Reading the interface of a minibinder against a uracil-DNA glycosylase-like protein

A phenylalanine on one of the target's helices offers its ring to three side chains of the starting binder, amid a largely hydrophobic surface. The target is a uracil-DNA glycosylase-like domain-containing protein from Gammaproteobacteria, possibly just one domain of it. Every structure and outcome here is a computed prediction, and none comes from an experiment.

Target sequence: MSEVGFGCNRYRIAFYVENAPSYSQFANPKSLIALPTGAINEIGMQCGNGWRKQFNVFAKFIYALQPNVFDGREKETSWQLFRDKHLLQQDSHTALLFSPPNLSKKNVFHIIAGRSYAKKLLIKSLKNVQLVWLNNEFAFDIENKLIVCPFLDYRQLSNMKIAFLAQMCQQMLHSHSIDLKDFHLPDL

Starting binder: MLSKKTKEILIFVLQLLIIFLRYEIRELREEGKDGNPSARKEIERLEKEIRRLIRIIKEILKELKRQ

Structure prediction before any mutation:
């Protein structure tokens, strides 16, 4: 019904995680709320462990995307500056949602962080989605621009797996037609 | 005989698998250094698998062009 989380109302990239941080006005959000500048640092300091890592991984992922997938990263020279000045804020085109994906939004990459959370969502909210699993960690549904990846933690979603996730998005945009003479594997 | 749509999805899956295997090889090279026989053997196995997957993609593409 209503979306709950942090970010821009006109998001193009959404990560989905199960739980909101347990801190101040950021606990139990009732809608999608753009974060004010400084809130990411505050949440990371006050909620401890996983939240700083989640924001860092998200920003690193944005900076691994090619401009044709996501053009908002051009605002800053580094993922750290983007994290601090733009991520999940007004006009960022990013969202971190604690509610299920609204798959009617076809112009969004919907990225569920964690295999366990994805399985829960398939049972409760996404019953008609047929994910194609590449391995134990990554899955996709081309029509819905839906991806499952490891949880937003450097041990599970390493820098190299962040790069792979960005490549998945790139490949999903170019999946509509294949010609023998145009077949290419991306340079890595 | 697989449908055109099914063949296209299969090629997409195979492409993603190849990309993932390439990242896995890169990781092994950075961790293993040239002197680790276990890592070198695994890299060789993955490279062989990539070549097999590429051959499968090319065959499916030829079938798509004929149809």
């Amino acid at each position: 019904m209503s979306e709950v989380g942090f970010g821009c109302n006109r998001y193009r990239i959404a990560f989905y995680v199960e739980n909101a941080p347990s801190y101040s006005q950021f606990a139990n959000p009732k809608s999608l709320i753009a974060l004010p500048t400084g809130a990411i640092n505050e949440i990371g300091m006050q909620c401890g462990n996983g939240w700083r890592k989640q924001f860092n991984v998200f920003a690193k992922f944005i900076y691994a995307l090619q401009p044709n997938v996501f053009d908002g990263r051009e605002k800053e020279t580094s993922w750290q500056l983007f994290r601090d000045k733009h991520l999940l804020q007004q006009d960022s085109h990013t969202a971190l949602l604690f509610s299920p994906p609204n798959l009617s939004k076809k112009n969004v990459f919907h990225i569920i962080a964690g295999r366990s959370y994805a399985k829960k969502l398939l049972i409760k909210s996404l019953k008609n989605v047929q994910l194609v699993w590449l391995n134990n960690e990554f899955a996709f549904d081309i029509e819905n621009k839906l991806i499952v990846c490891p949880f937003l933690d450097y041990r599970q979603l390493s820098n190299m797996k962040i790069a792979f996730l960005a490549q998945m998005c790139q490949q999903m945009l170019h999946s509509h037609s294949i010609d023998l003479k145009d077949f290419h594997l991306p340079d890595l | 005989m697989l449908s055109k749509k099914t063949k296209e999805i299969l090629i997409f899956v195979l492409q993603l698998l190849i990309i993932f295997l390439r990242y896995e090889i890169r990781e092994l090279r950075e961790e293993g250094k040239d002197g680790n026989p276990s890592a070198r053997k695994e890299i060789e196995r993955l490279e062989k698998e990539i070549r097999r997957l590429i051959r499968i993609i090319k065959e499916i593409l030829k079938e798509l062009k004929r149809q």

The binder has 67 residues, so every residue numbered above 100 belongs to the target. Its first helix lies across that phenylalanine, Phe164, and the strand residue Phe140, while its second meets the target's tail at Leu180, Phe183 and Leu185. Each candidate is made from the working design, the best so far, and compared with it. Mutations carry forward only where stated.

1. What does p.Gln15Glu, in the first helix, do to predicted affinity? Result: It lowers it sharply. Gln15 rests against Phe183, whereas glutamate only grazes Ile178 and Leu180. The binder shifts, gaining contacts at Met160 and Ser158 but losing those of Ile11, Leu17 and Ile18. A negative charge may be unwelcome beside this hydrophobic tail.

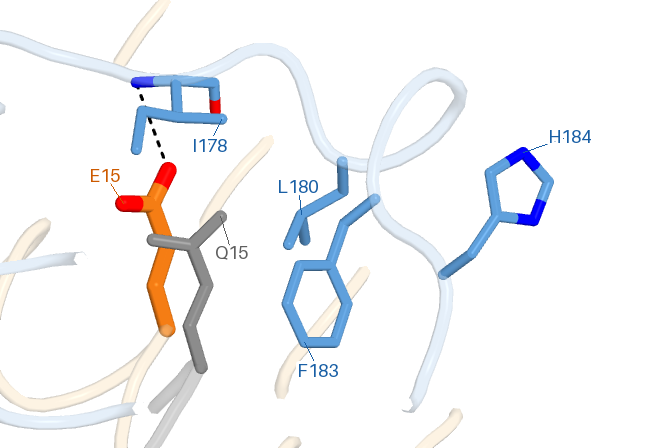
p.Gln15Glu, with the old side chain gray, the new one orange, and target residues Ile178, Leu180, Phe183 and His184 blue. Throughout, dashed lines are the polar contacts of just the one model drawn; some don't hold up in repeat predictions, and the text doesn't count them.

2. In modelled binding, is p.Ile18Met an improvement or a regression? Result: A large regression. Ile18, in the first helix, sits against Leu185, but methionine meets Leu180 instead. Nearby contacts rearrange, and Ile19 loses Pro186. The branched isoleucine probably holds the tail in place better than a flexible chain can.

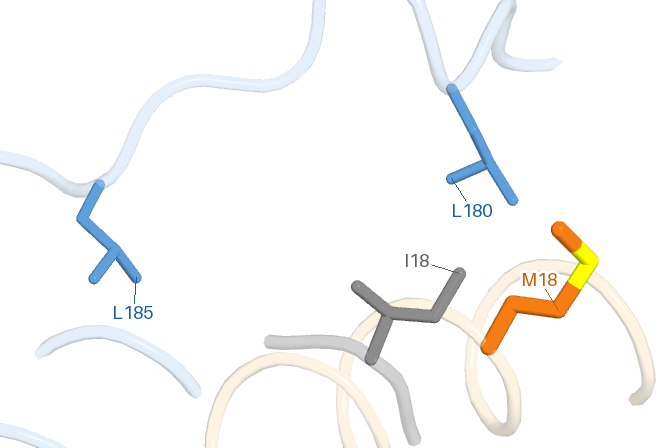
p.Ile18Met with target residues Leu180 and Leu185.

3. How is the p.Leu17Phe candidate expected to bind compared with the working design? Result: More weakly. This first-helix leucine touches only Leu134. The ring adds Asn135, Phe138 and Phe164, but the binder adopts a different pose, suggesting that the extra bulk does not fit the original arrangement.

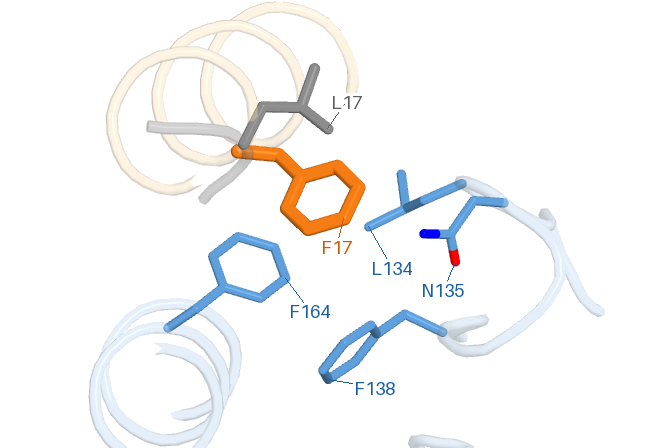
p.Leu17Phe with target residues Leu134, Asn135, Phe138 and Phe164.

4. Does p.Glu8Ile make a weaker or stronger predicted partner? Result: Weaker, it appears. Early in the first helix, Glu8 merely brushes Ile178, while isoleucine settles against Leu180. The tail forms other new contacts too, but Ile18 and Arg22 both lose Leu185. The added hydrophobic group may draw the tail out of a better position.

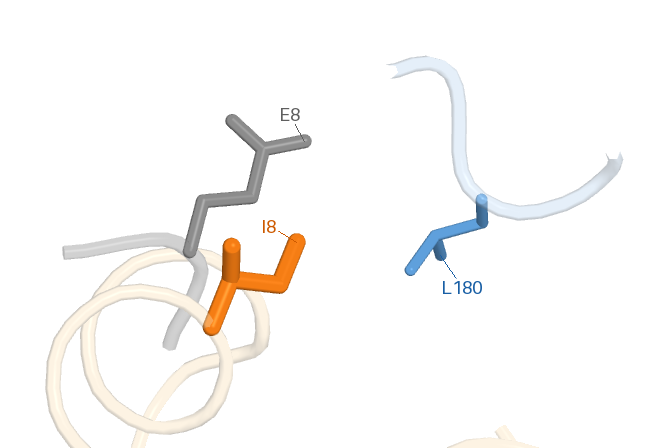
p.Glu8Ile with target residue Leu180.

5. What do p.Glu27Leu and p.Leu61Gly, one in each helix, do to computed affinity? Result: They leave it about unchanged. Glu27 gives up a faint contact with Met160, Leu61 gives up Leu180 and Phe183, and neither replacement holds the target steadily. The pose changes, so the tie says little about either mutation alone.

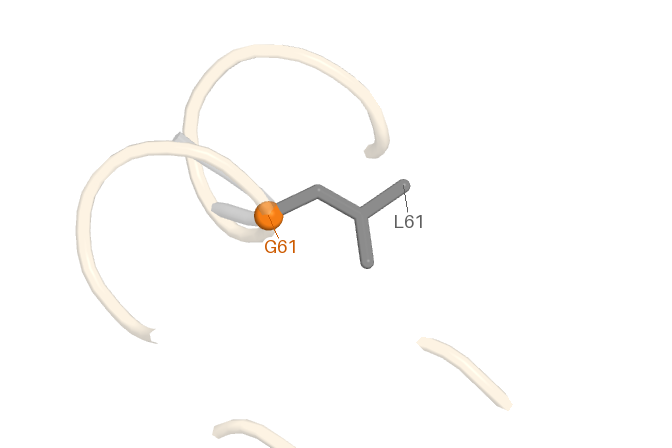
p.Leu61Gly, with the old binder laid onto the new pose and no target residue near enough to draw.

6. Is p.Leu61Ile alone an improvement or a regression in predicted binding? Result: A regression. Leucine lies against Leu180 and Phe183, while isoleucine only skims Leu180, and Ile18 and Ile19 lose Leu185 and Pro186. Altered shape may disturb the tail, although the glycine candidate shows that leucine is dispensable in another pose.

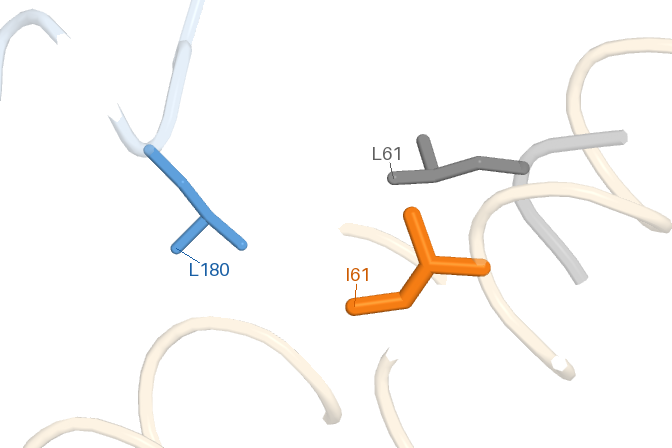
p.Leu61Ile near target residue Leu180, with the old binder laid onto the new pose.

7. How is the p.Ile57Ala candidate modelled to bind? Result: More weakly than the working design. Ile57 reaches Phe183 from the second helix, and alanine makes no lasting contact. The binder shifts, gaining contacts at Phe164, Asn135 and Met160 but losing Ile178, Leu134 and the Ile18 contact with Leu185. A methyl group seems too small to support the tail.

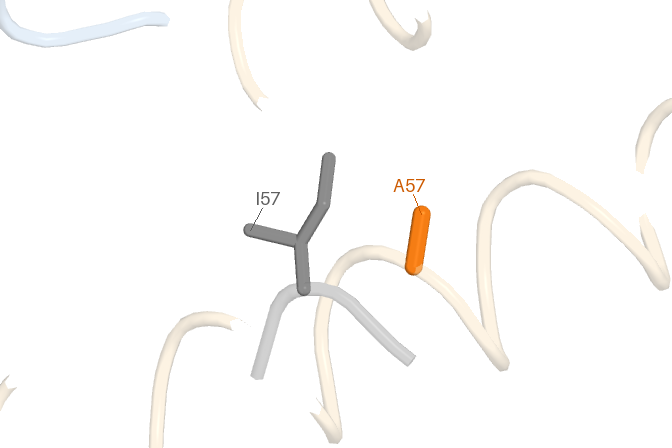
p.Ile57Ala, with the old binder laid onto the new pose and no target residue near enough to draw.

8. Do p.Phe20Tyr and p.Arg22Val, both in the first helix, make a weaker or stronger predicted partner? Result: Apparently neither. Tyrosine keeps the ring's contacts with Phe138 and Phe164 and adds a hydrogen bond to Glu137. Valine touches Pro186 but loses arginine's hydrogen bond to that backbone and its packing against Leu185 and Leu188. A gain and a loss may be cancelling.

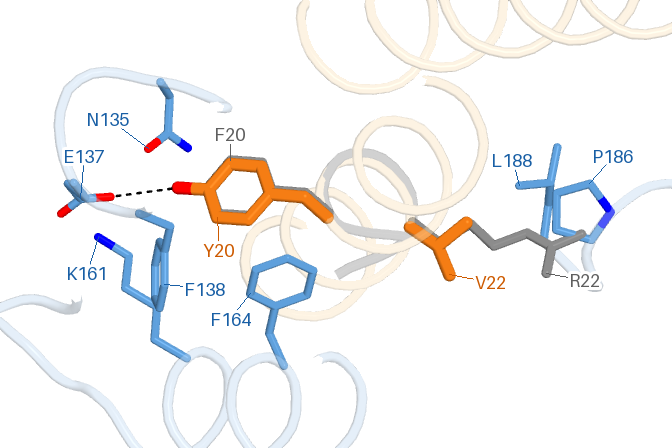
p.Phe20Tyr and p.Arg22Val with target residues including Glu137, Phe138, Phe164, Pro186 and Leu188.

9. What does p.Arg26Leu, late in the first helix, do to predicted affinity? Result: It raises it. Arg26 lies against Leu188 and hydrogen-bonds to its backbone. Leucine meets Met160 instead, and Glu27 gains a hydrogen bond to Ser158. A nonpolar side chain plausibly helps this end settle against the target's helix. The candidate becomes the working design.

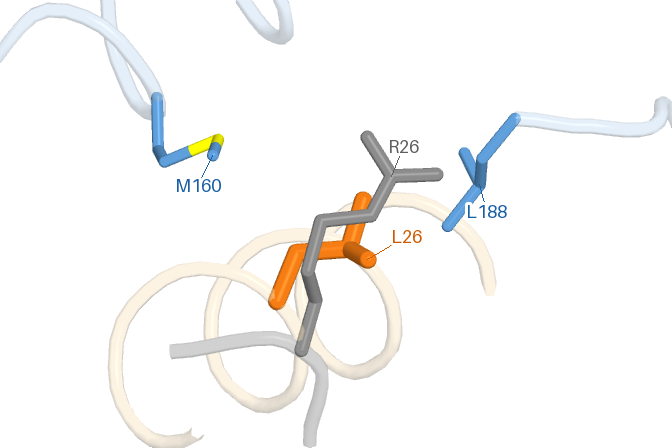
p.Arg26Leu with target residues Met160 and Leu188.

10. In computed binding, is p.Glu27Met an improvement or a regression? Result: A regression. Glu27 now hydrogen-bonds to Ser158 and touches Met160, and methionine keeps neither contact. Losing that bond is a likely cost, one that the earlier leucine substitution did not face because the bond had not yet formed.

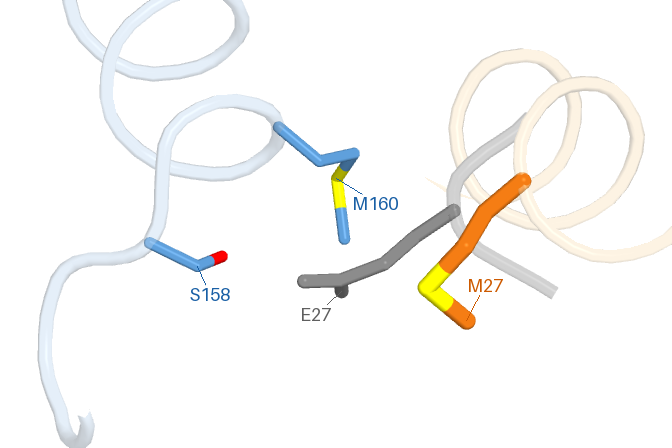
p.Glu27Met with target residues Ser158 and Met160.

11. How is the p.Phe20Ile candidate expected to bind? Result: Far more weakly than the working design. Phe20 spans Phe138 and Phe164, while isoleucine keeps Phe164 and trades Phe138 for Met160. Ile19 loses Gln171, Leu26 loses Met160, and the bond from Glu27 to Ser158 disappears. This aromatic patch seems to need a broad, flat ring.

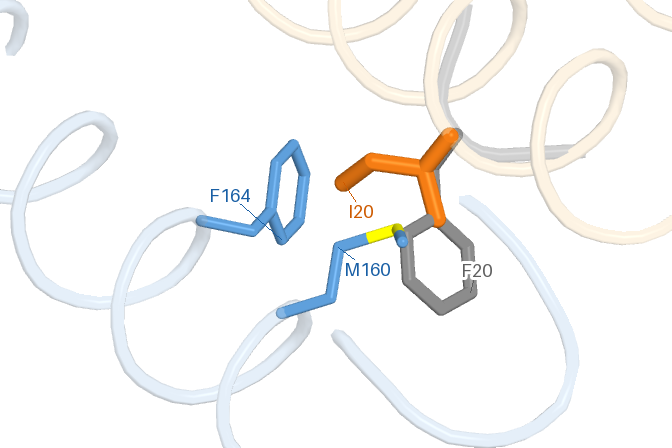
p.Phe20Ile with target residues Met160 and Phe164, the old binder laid onto the new pose.

12. Does p.Arg22Ala make a weaker or stronger predicted partner? Result: Weaker, it appears. Arg22 here lies against Leu188, whereas alanine holds nothing steadily, and Gln15 and Ile57 both lose Phe183. The tail probably needs some bulk at this position, which valine, touching Pro186, may have partly supplied.

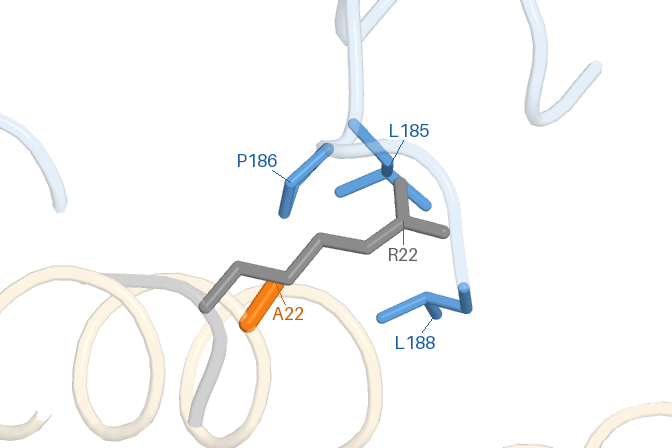
p.Arg22Ala with target residues Leu185, Pro186 and Leu188.

13. What does p.Tyr23Leu, in the first helix, do to modelled affinity? Result: It raises it. Tyr23 touches Ala163 and Phe164, and leucine adds Met160 and Leu188. Val13 gains Leu134, Leu16 gains Phe164, and Phe20 trades Phe138 for Met160. The smaller side chain may seat the helix better, outweighing the loss of Leu26's contact with Met160 and Glu27's bond to Ser158. This becomes the working design.

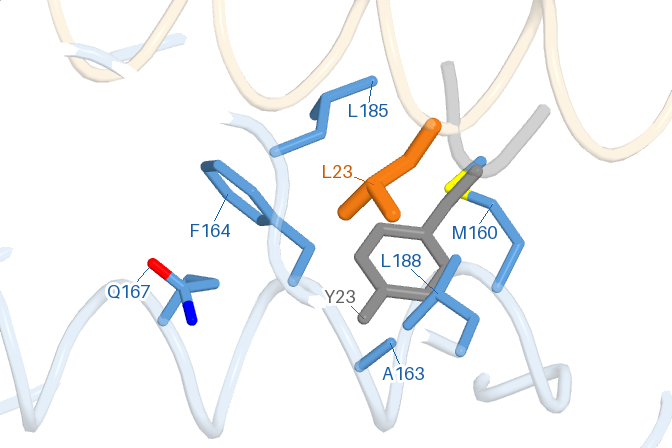
p.Tyr23Leu with target residues including Met160, Ala163, Phe164 and Leu188.

14. Is p.Gln15Arg an improvement or a regression in predicted binding? Result: Neither; it performs on par. Gln15 now only brushes Ile178 and Phe183, while arginine lies against Ile178 and hydrogen-bonds to Gln171. The new contacts bring no clear benefit, but positive charge seems better tolerated here than negative.

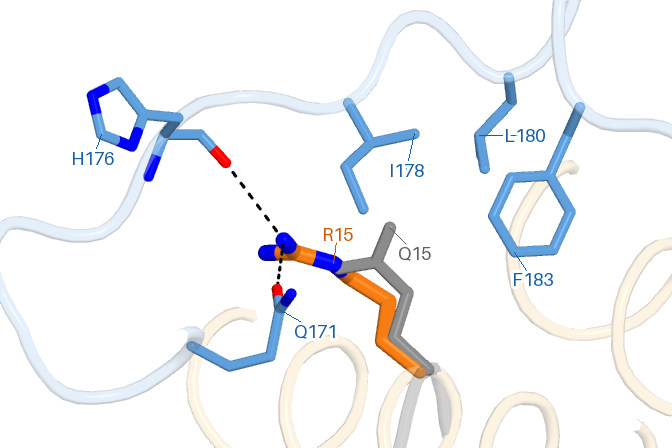
p.Gln15Arg with target residues including Gln171, Ile178 and Phe183.

15. How is a candidate with p.Val13Ala and p.Phe20Tyr, both in the first helix, expected to bind? Result: More tightly than the working design. Alanine keeps valine's contact with Phe140 but drops Leu134. Tyrosine retains Met160 and Phe164 and recovers Phe138, with no Glu137 bond this time. Fuller aromatic packing or reduced crowding could explain the gain, and neither mutation is tested alone. Both carry forward.

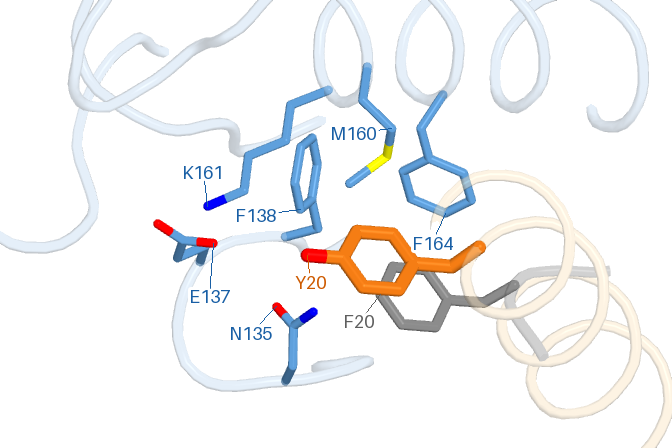
p.Phe20Tyr with target residues including Phe138, Met160 and Phe164.

16. Do p.Gln15Arg and p.Glu31Lys make a weaker or stronger predicted partner? Result: Apparently neither. Arginine rests against Phe183 as glutamine does. Position 31, at the end of the first helix, has no stable target contact with either charge, which fits the tie.

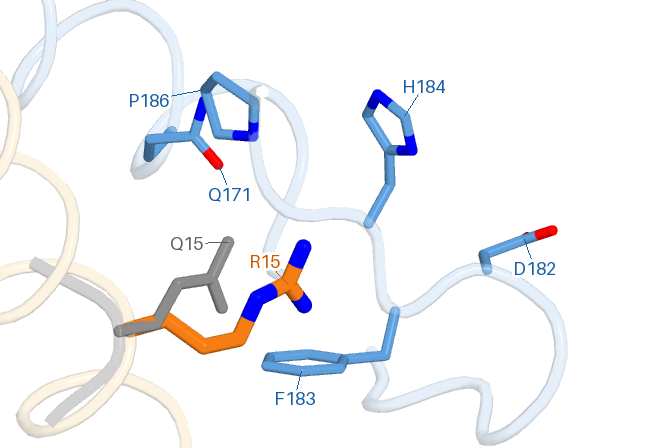
p.Gln15Arg with target residues including Gln171, Phe183 and Pro186.

17. What do p.Phe12Met and p.Ile18Phe, both in the first helix, do to computed affinity? Result: They lower it. Methionine keeps the ring's contacts with Phe140, Gln171 and Ser175 but loses Ile142 and Met172. Phe18 trades Leu185 for Pro186. Leu23 loses Ala163 and Leu188, though Tyr20 gains a hydrogen bond to Glu137. Either mutation could be responsible.

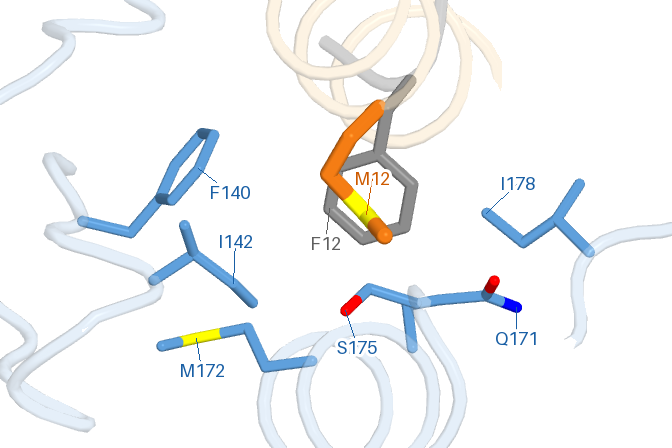
p.Phe12Met with target residues including Phe140, Ile142, Gln171, Met172 and Ser175.

The best design is candidate 15, carrying p.Val13Ala, p.Phe20Tyr, p.Tyr23Leu and p.Arg26Leu. It is predicted to bind far better than the starting binder, and its interface is modelled with confidence.

Final binder: MLSKKTKEILIFALQLLIIYLRLEILELREEGKDGNPSARKEIERLEKEIRRLIRIIKEILKELKRQ

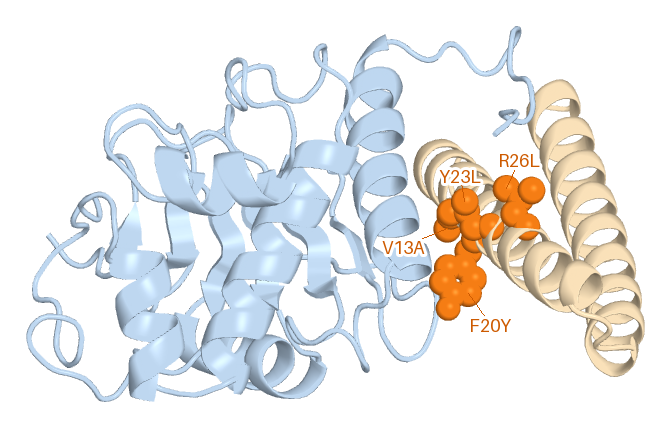
The final complex, with the target pale blue, the binder pale orange, and side chains that differ from the start as orange spheres.

The predictions favor a mostly hydrophobic face along the binder's first helix. Phe12 fills the patch around Phe140, Ile142 and Met172, while Leu16 and Ile19 cover Phe164 and Gln171, although none of these three is varied alone. Position 20 favors an aromatic ring against Phe138 and Phe164. Leucine is preferred to tyrosine at 23, beside Met160 and Ala163, and to arginine at 26, though Leu26 ends without a steady contact.

For the target's tail, the predictions favor isoleucine at 18 against Leu185, isoleucine at 57 against Phe183, and a substantial side chain at 22, where arginine reaches Pro186 and Leu188. Position 15 accepts glutamine or arginine. They disfavor glutamate at 15, a ring at 17, alanine at 22 or 57, and methionine at 18 or 27. Isoleucine at 8, 20 or 61 also fares worse, so a hydrophobic side chain seems to help only where its shape fits.